# Substitutions in a minibinder against Entomospira HPr

Target, an HPr family phosphocarrier protein from Entomospira: MRSVVVKIENKEGLHARPASMIMQCASEFDSSVYLVVHQERVNAKSIMSLIGVSALYGSEVTLEIDGEDEAQAEEALKAVFASKFGEE

Starting binder, 77 residues: SRRARERAFAAVQAFLDALLLAYLQREGDRVSFATIKRIVRQLLDAQERVLDRMGGESVRAAKRMLKPEFDRIVANN

This is the structural model for those sequences.
């Protein structure tokens, strides 16, 4: 099991496009991936749940990753957040 | 049991996710993000209501109730 803190660094926050990128990345891995923010724990493989949490610019998010490929999933997801979802 | 409820919730969530993704594929270019957020909030509320009413025990029954709710929600937004 892995737990890592990342930050929402794009100014528009976790809207539909970043949510899709997170979901698509997480879905490539067999590990479970949960996104924890403001005491809500949502399935990162669910686009509806990601949009529903509406995390804002500057929010710290904890990724909880558990599975056989958890190391690879963590690396990939950290890169997605670090890229600011290809946004400003 | 708690585990059975969690599995039922996850199955219903996957069902709604599939419907939403198909909707966004068809209509996403014509729908504002504000509308998408309203749809999602209404879907989350409907999921909670249906699972509470069914006790979270019958995934098939919940899906049958939620499909018409999904159709209504997207038609009204």
């Amino acid at each position: 099991m892995r737990s890592v803190v990342v930050k929402i660094e794009n100014k528009e926050g976790l809207h539909a496009r970043p949510a899709s990128m997170i979901m698509q990345c997480a879905s490539e891995f067999d590990s479970s991936v949960y996104l924890v923010v403001h005491q809500e724990r949502v399935n990162a493989k669910s686009i509806m749940s990601l949009i529903g949490v509406s995390a804002l610019y500057g929010s710290e998010v904890t990724l909880e990753i558990d599975g056989e490929d958890e190391a690879q999933a963590e690396e990939a997801l950290k890169a997605v957040f670090a890229s600011k979802f290809g946004e400003e | 049991s708690r585990r059975a409820r969690e599995r039922a919730f996850a199955a219903v969530q996957a069902f709604l996710d599939a419907l939403l993704l198909a909707y966004l594929q068809r209509e996403g270019d014509r729908v504002s993000f504000a509308t998408i957020k309203r749809i999602v909030r209404q879907l989350l509320d409907a999921q909670e209501r249906v699972l509470d009413r069914m006790g979270g025990e019958s995934v098939r029954a919940a899906k049958r109730m939620l499909k018409p709710e999904f159709d209504r929600i997207v038609a009204n937004n």

The site spans the target's helical residues Ala16, Ile47, Met48, Ser49 and Ile51, with His15 and Ser46 in adjoining loops. The binder meets it with Gln13, Leu16, Asp17, Leu20 and Leu21 from its first helix, and Phe33, Val40, Leu43 and Leu44 from its second. None of these binders has been made or assayed, so every structure and outcome is a prediction.

## Step 1: L21R/F33Y

The binder's Leu21 packs on target Ile47, and its Phe33 on His15, Ala16 and Ile51. With arginine and tyrosine in their places, the variant scores below the starting design. Arg21 only grazes Met23 and Ile47, while Tyr33 keeps just His15. A charge may suit the nonpolar patch by position 21 poorly, though either substitution could be responsible.

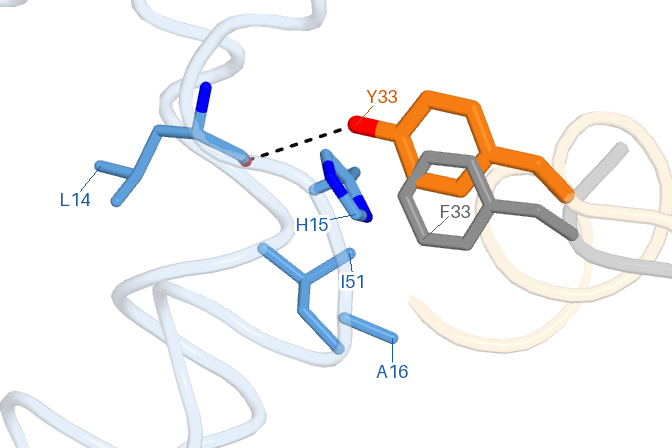
F33Y near target His15, Ala16 and Ile51, with the old side chain gray, the new one orange and target residues blue. Dashes in these pictures mark polar contacts in a single prediction; the text follows the consensus of the predictions, so the two can differ.

## Step 2: F33R/L43P

Phe33 changes again, along with binder Leu43, which rests on target Met48. This pair underperforms badly in silico, and no reliable binding arrangement emerges. Proline lacks a backbone amide hydrogen and may disrupt the second helix, but Arg33 could also contribute.

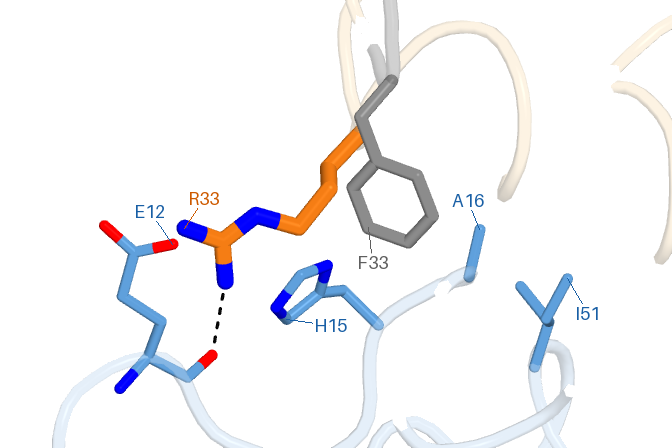
F33R with target Glu12, His15, Ala16 and Ile51.

## Step 3: Q13Y/D17Y

Binder Gln13 touches target Ser46 and hydrogen-bonds to Ser49; Asp17 bonds to Ser46 and the Met48 backbone. Two tyrosines here score far below the start, leaving the binder's placement uncertain. Bulky rings probably cannot reproduce these close polar contacts.

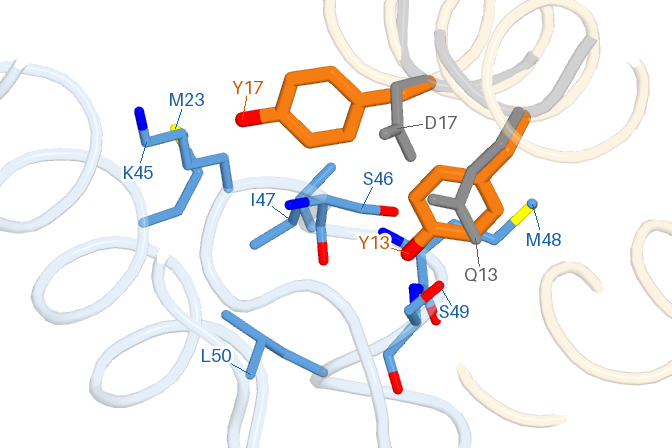
Q13Y/D17Y laid onto the earlier design's pose, around target Ser46, Ile47, Met48 and Ser49.

## Step 4: D17Y/F33D

This step replaces Asp17, the partner of target Ser46, and Phe33, which covers His15, Ala16 and Ile51. The result again falls far below the start, without a dependable pose. Tyr17 is shared with the previous step, suggesting that the aspartate matters, although it is never replaced alone.

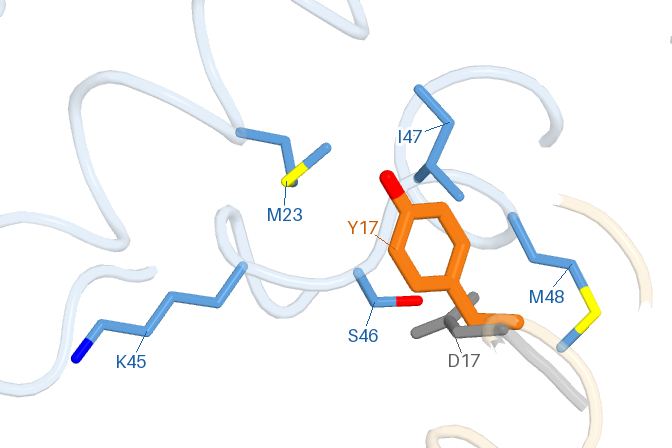
D17Y laid onto the earlier design's pose, near target Ser46, Ile47 and Met48.

## Step 5: L20T/Q47F

Binder Leu20 packs on target Met48, which binder Gln47 only brushes. The variant scores about level with the start and is not kept. Thr20 touches target Ile47 and Met48, whereas Phe47 finds no lasting partner. Position 20 seems to tolerate a smaller side chain that preserves the packing.

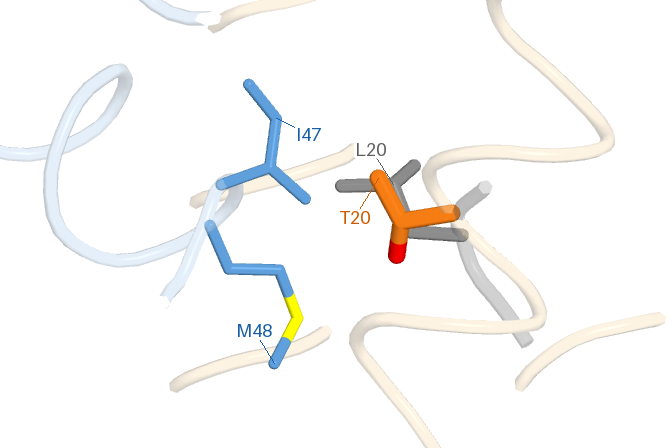
L20T beside target Ile47 and Met48.

## Step 6: L21F/Q47I

Here Leu21, lying against target Ile47, becomes phenylalanine, and Gln47, at the fringe of Met48, becomes isoleucine. The pair outperforms the start in silico and becomes the best design so far. Phe21 packs on target Met23 and Gln24, while the binder's Ile47 remains peripheral. Gln13 gains a hydrogen bond to Ser46 and Asp17 one to the target's Ile47 backbone, though Leu16 leaves Met48. The ring's wider reach plausibly helps.

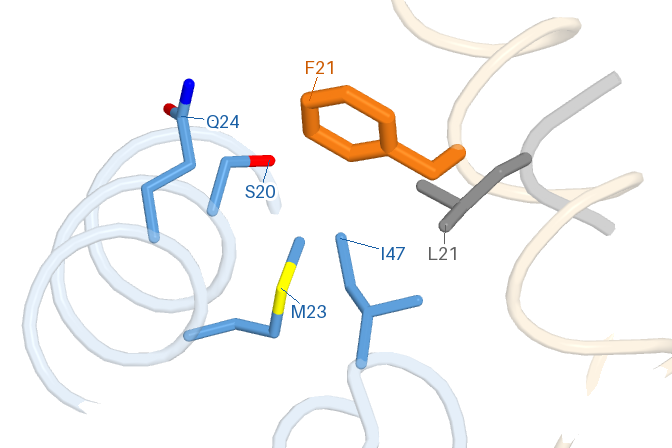
L21F among target Ser20, Met23, Gln24 and Ile47.

## Step 7: F21L

Binder Phe21, on target Met23 and Gln24, returns to leucine, with Q47I retained. The reversal scores below the best design so far. Leu21 touches Met23 and target Ile47 but misses Gln24, and both newly gained hydrogen bonds disappear. This isolates a benefit of phenylalanine, which may seat the first helix more favorably.

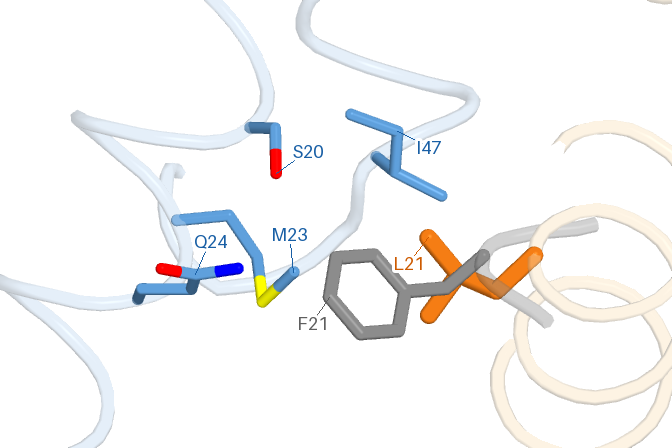
F21L with target Ser20, Met23, Gln24 and Ile47.

## Step 8: F21Y/Y23R

Phe21 gains a hydroxyl over target Met23 and Gln24, and binder Tyr23, which has no regular target contact, becomes arginine. In silico, the combination underperforms the best design so far. Tyr21 keeps both partners and hydrogen-bonds to Gln24, but Asp17 loses its bond to the target's Ile47 backbone and Leu20 leaves Met48. Those losses may outweigh the new bond; Arg23, still off the interface, could also be involved.

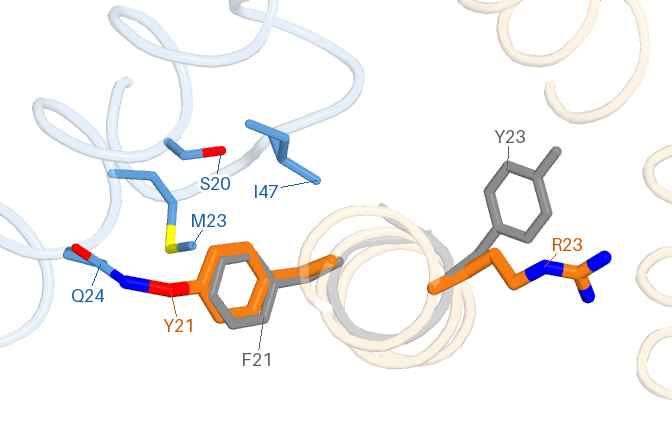
F21Y/Y23R with target Ser20, Met23, Gln24 and Ile47.

## Step 9: L44R

Binder Leu44 packs on target Met48 from the second helix. Arginine here scores above the best design so far and is carried forward. Arg44 only skims Met48 and Ser49, so the contacts do not explain the gain. Perhaps this position is exposed enough to favor a charged side chain.

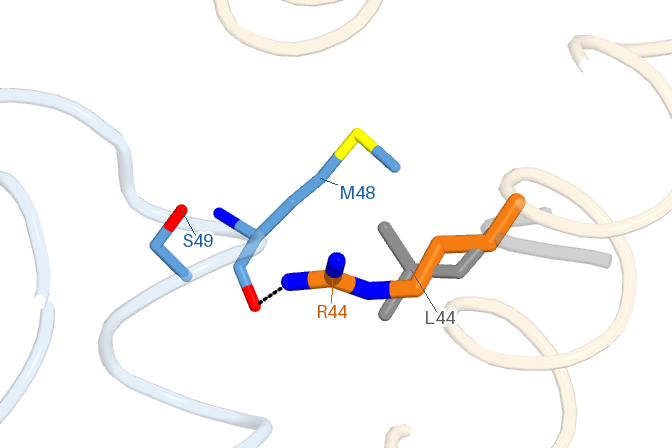
L44R next to target Met48 and Ser49.

## Step 10: F33R/V40L

Binder Phe33 sits on target His15, Ala16 and Ile51, and Val40 on Met48 and Ile51. Replacing both underperforms by a wide margin in silico. Arg33 touches His15 and bonds to the Glu12 backbone, and Leu40 keeps valine's partners. However, the bonds from Gln13 to Ser46 and from Asp17 to the target's Ile47 backbone vanish. Either longer side chain might be nudging the binder out of place.

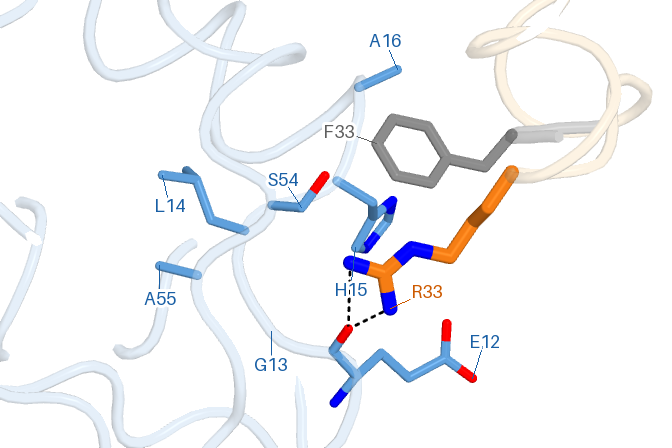
F33R near target Glu12, His15 and Ala16.

## Step 11: L24F/L43V

Binder Leu24 lightly contacts target Ser20, Ile47 and Ile51, while Leu43 packs on Met48. This variant scores far below the best design so far. Phe24 now packs on Ile51 and Val43 still reaches Met48, so the contacts leave the drop unexplained. Crowding by the ring and valine's weaker helix preference are both possibilities.

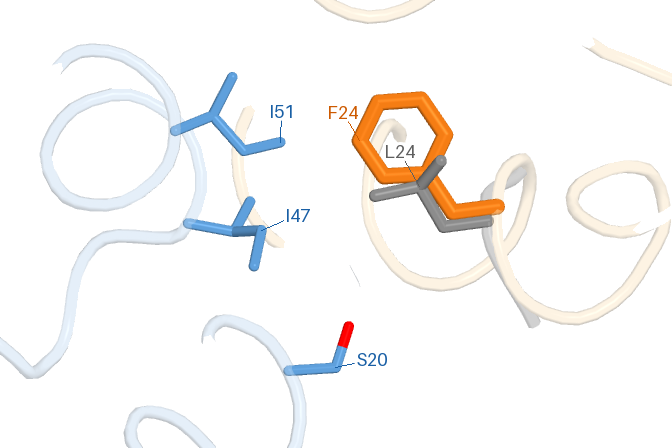
L24F beside target Ser20, Ile47 and Ile51.

## Step 12: I36T

Binder Ile36 lies against target Ile51. Threonine in its place underperforms in silico. Thr36 holds that contact, but Phe33 trades Ala16 and Ile51 for Leu14, and Leu24 picks up Ala16. A hydroxyl is probably unwelcome on this nonpolar surface.

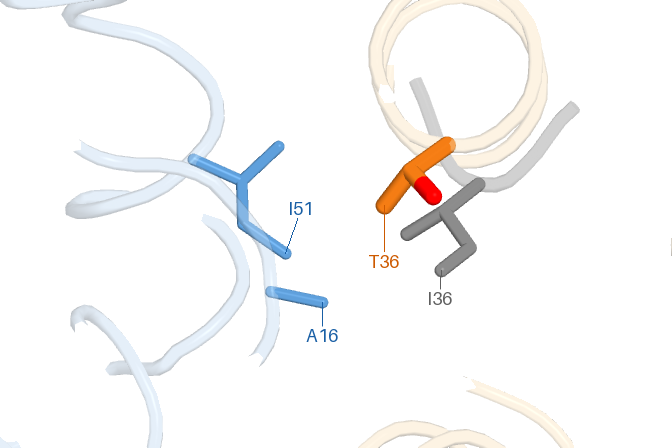
I36T with target Ala16 and Ile51.

## Step 13: L20R/I36Y

Binder Leu20 now packs on target Ile47 and Met48, and Ile36 on Ile51. Arginine and tyrosine score far below that pairing. The binder adopts a different pose, in which neither new residue holds on to the target. Added charge and bulk likely cannot fit the original hydrophobic interface.

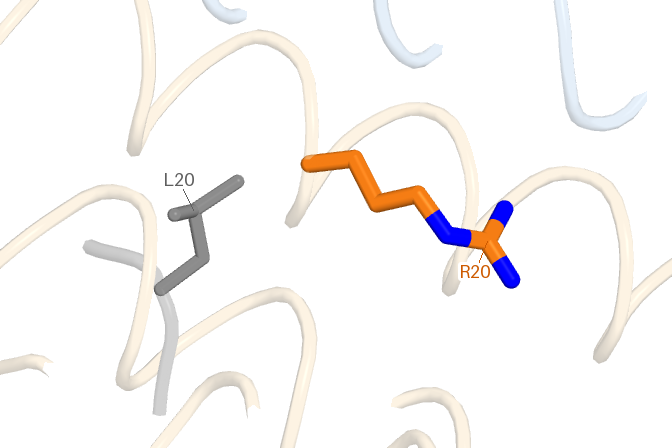
L20R, with the old binder laid onto the new pose and no target residue close enough to draw.

## Step 14: L43F

Leu43, a binder contact for target Met48, is enlarged to phenylalanine. The substitution scores below the best design so far. Phe43 still packs on Met48 and gains no other partner, so leucine's shape may simply fit better.

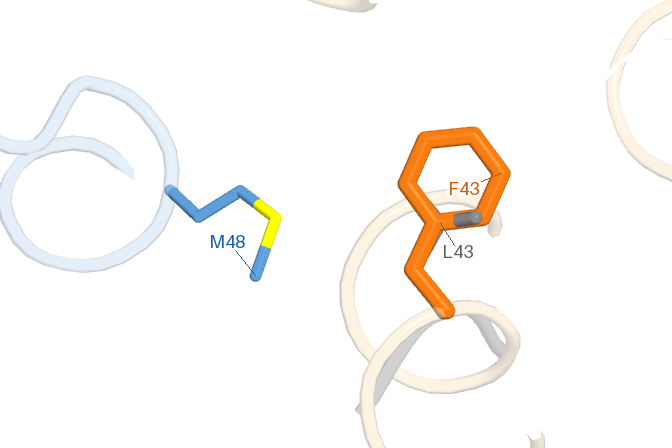
L43F against target Met48.

## Step 15: I36V

Binder Ile36, on target Ile51, is shortened by one carbon. Valine performs about the same in silico, and isoleucine stays. Val36 preserves the contact. Since the similarly sized threonine scores below isoleucine, nonpolar character appears to matter more here than exact length.

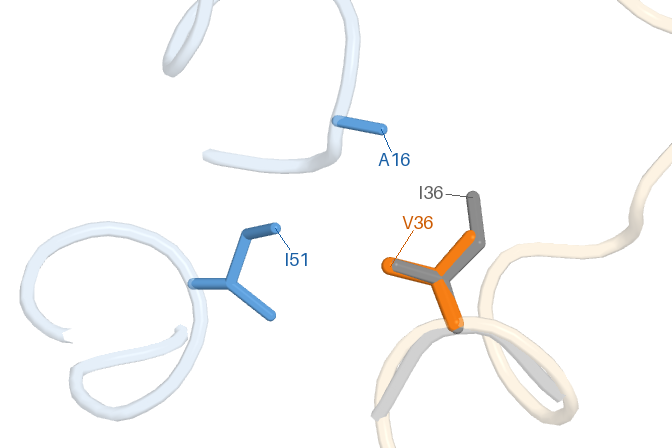
I36V near target Ala16 and Ile51.

## Step 16: V12L/F33N

Binder Val12 has no consistent target contact, while Phe33 covers His15, Ala16 and Ile51. Together, the substitutions outperform the best design so far in silico and are kept. Asn33 packs on His15 and hydrogen-bonds to it, Ile36 gains Ala16, and Leu16 regains Met48. Leu20 and Phe21 give up contacts with target Ile47 and Ser20, respectively. A small amide may suit the histidine, while Leu12, still away from the target, may stabilize its helix; their contributions cannot be separated.

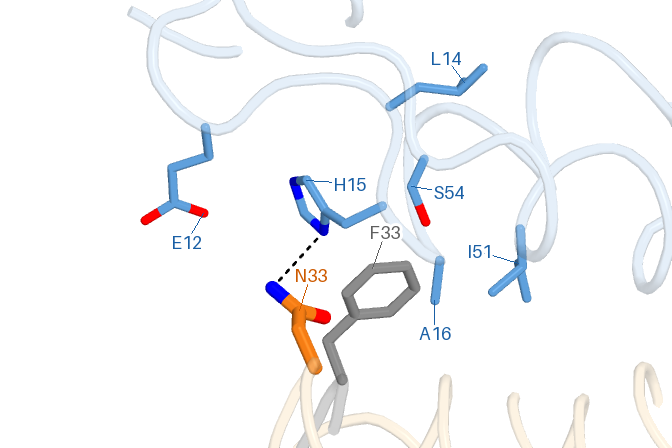
F33N among target His15, Ala16 and Ile51.

## The final design

The best design overall carries V12L/L21F/F33N/L44R/Q47I. It scores far above the start, and its interface is predicted with confidence.

Final sequence: SRRARERAFAALQAFLDALLFAYLQREGDRVSNATIKRIVRQLRDAIERVLDRMGGESVRAAKRMLKPEFDRIVANN

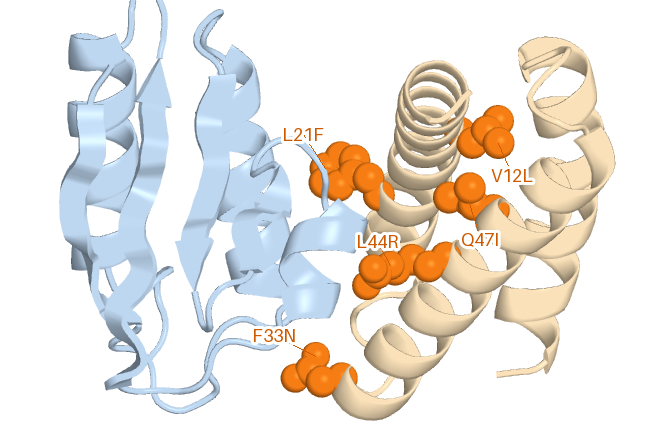
The final complex, with the target pale blue, the binder pale orange and side chains that differ from the start as orange spheres.

## What this target wants from a binder

The predictions favor a hydrophobic cradle for target Met48, formed by binder Leu16, Leu20, Val40 and Leu43, with Val40 and Ile36 covering Ile51. Position 36 takes isoleucine or valine, and position 43 does best with leucine. Beside this core, Gln13 and Asp17 provide hydrogen bonds to target Ser46, Ser49 and the backbone of Ile47 and Met48, a role that seems to need compact polar groups.

At the edges, the predictions favor phenylalanine at binder position 21 against target Met23 and Gln24, and arginine over leucine at 44. Asparagine at 33 pairs with His15, though its support comes only in combination with Leu12.

Avoid threonine at 36 and phenylalanine at 43, each unfavorable alone. Paired substitutions also caution against tyrosine at 13, 17 or 36, arginine at 20, 21 or 33, aspartate at 33, extra bulk at 24 or 40, and proline within the second helix. A new hydrogen bond at the edge is not expected to improve binding if the central contacts loosen with it.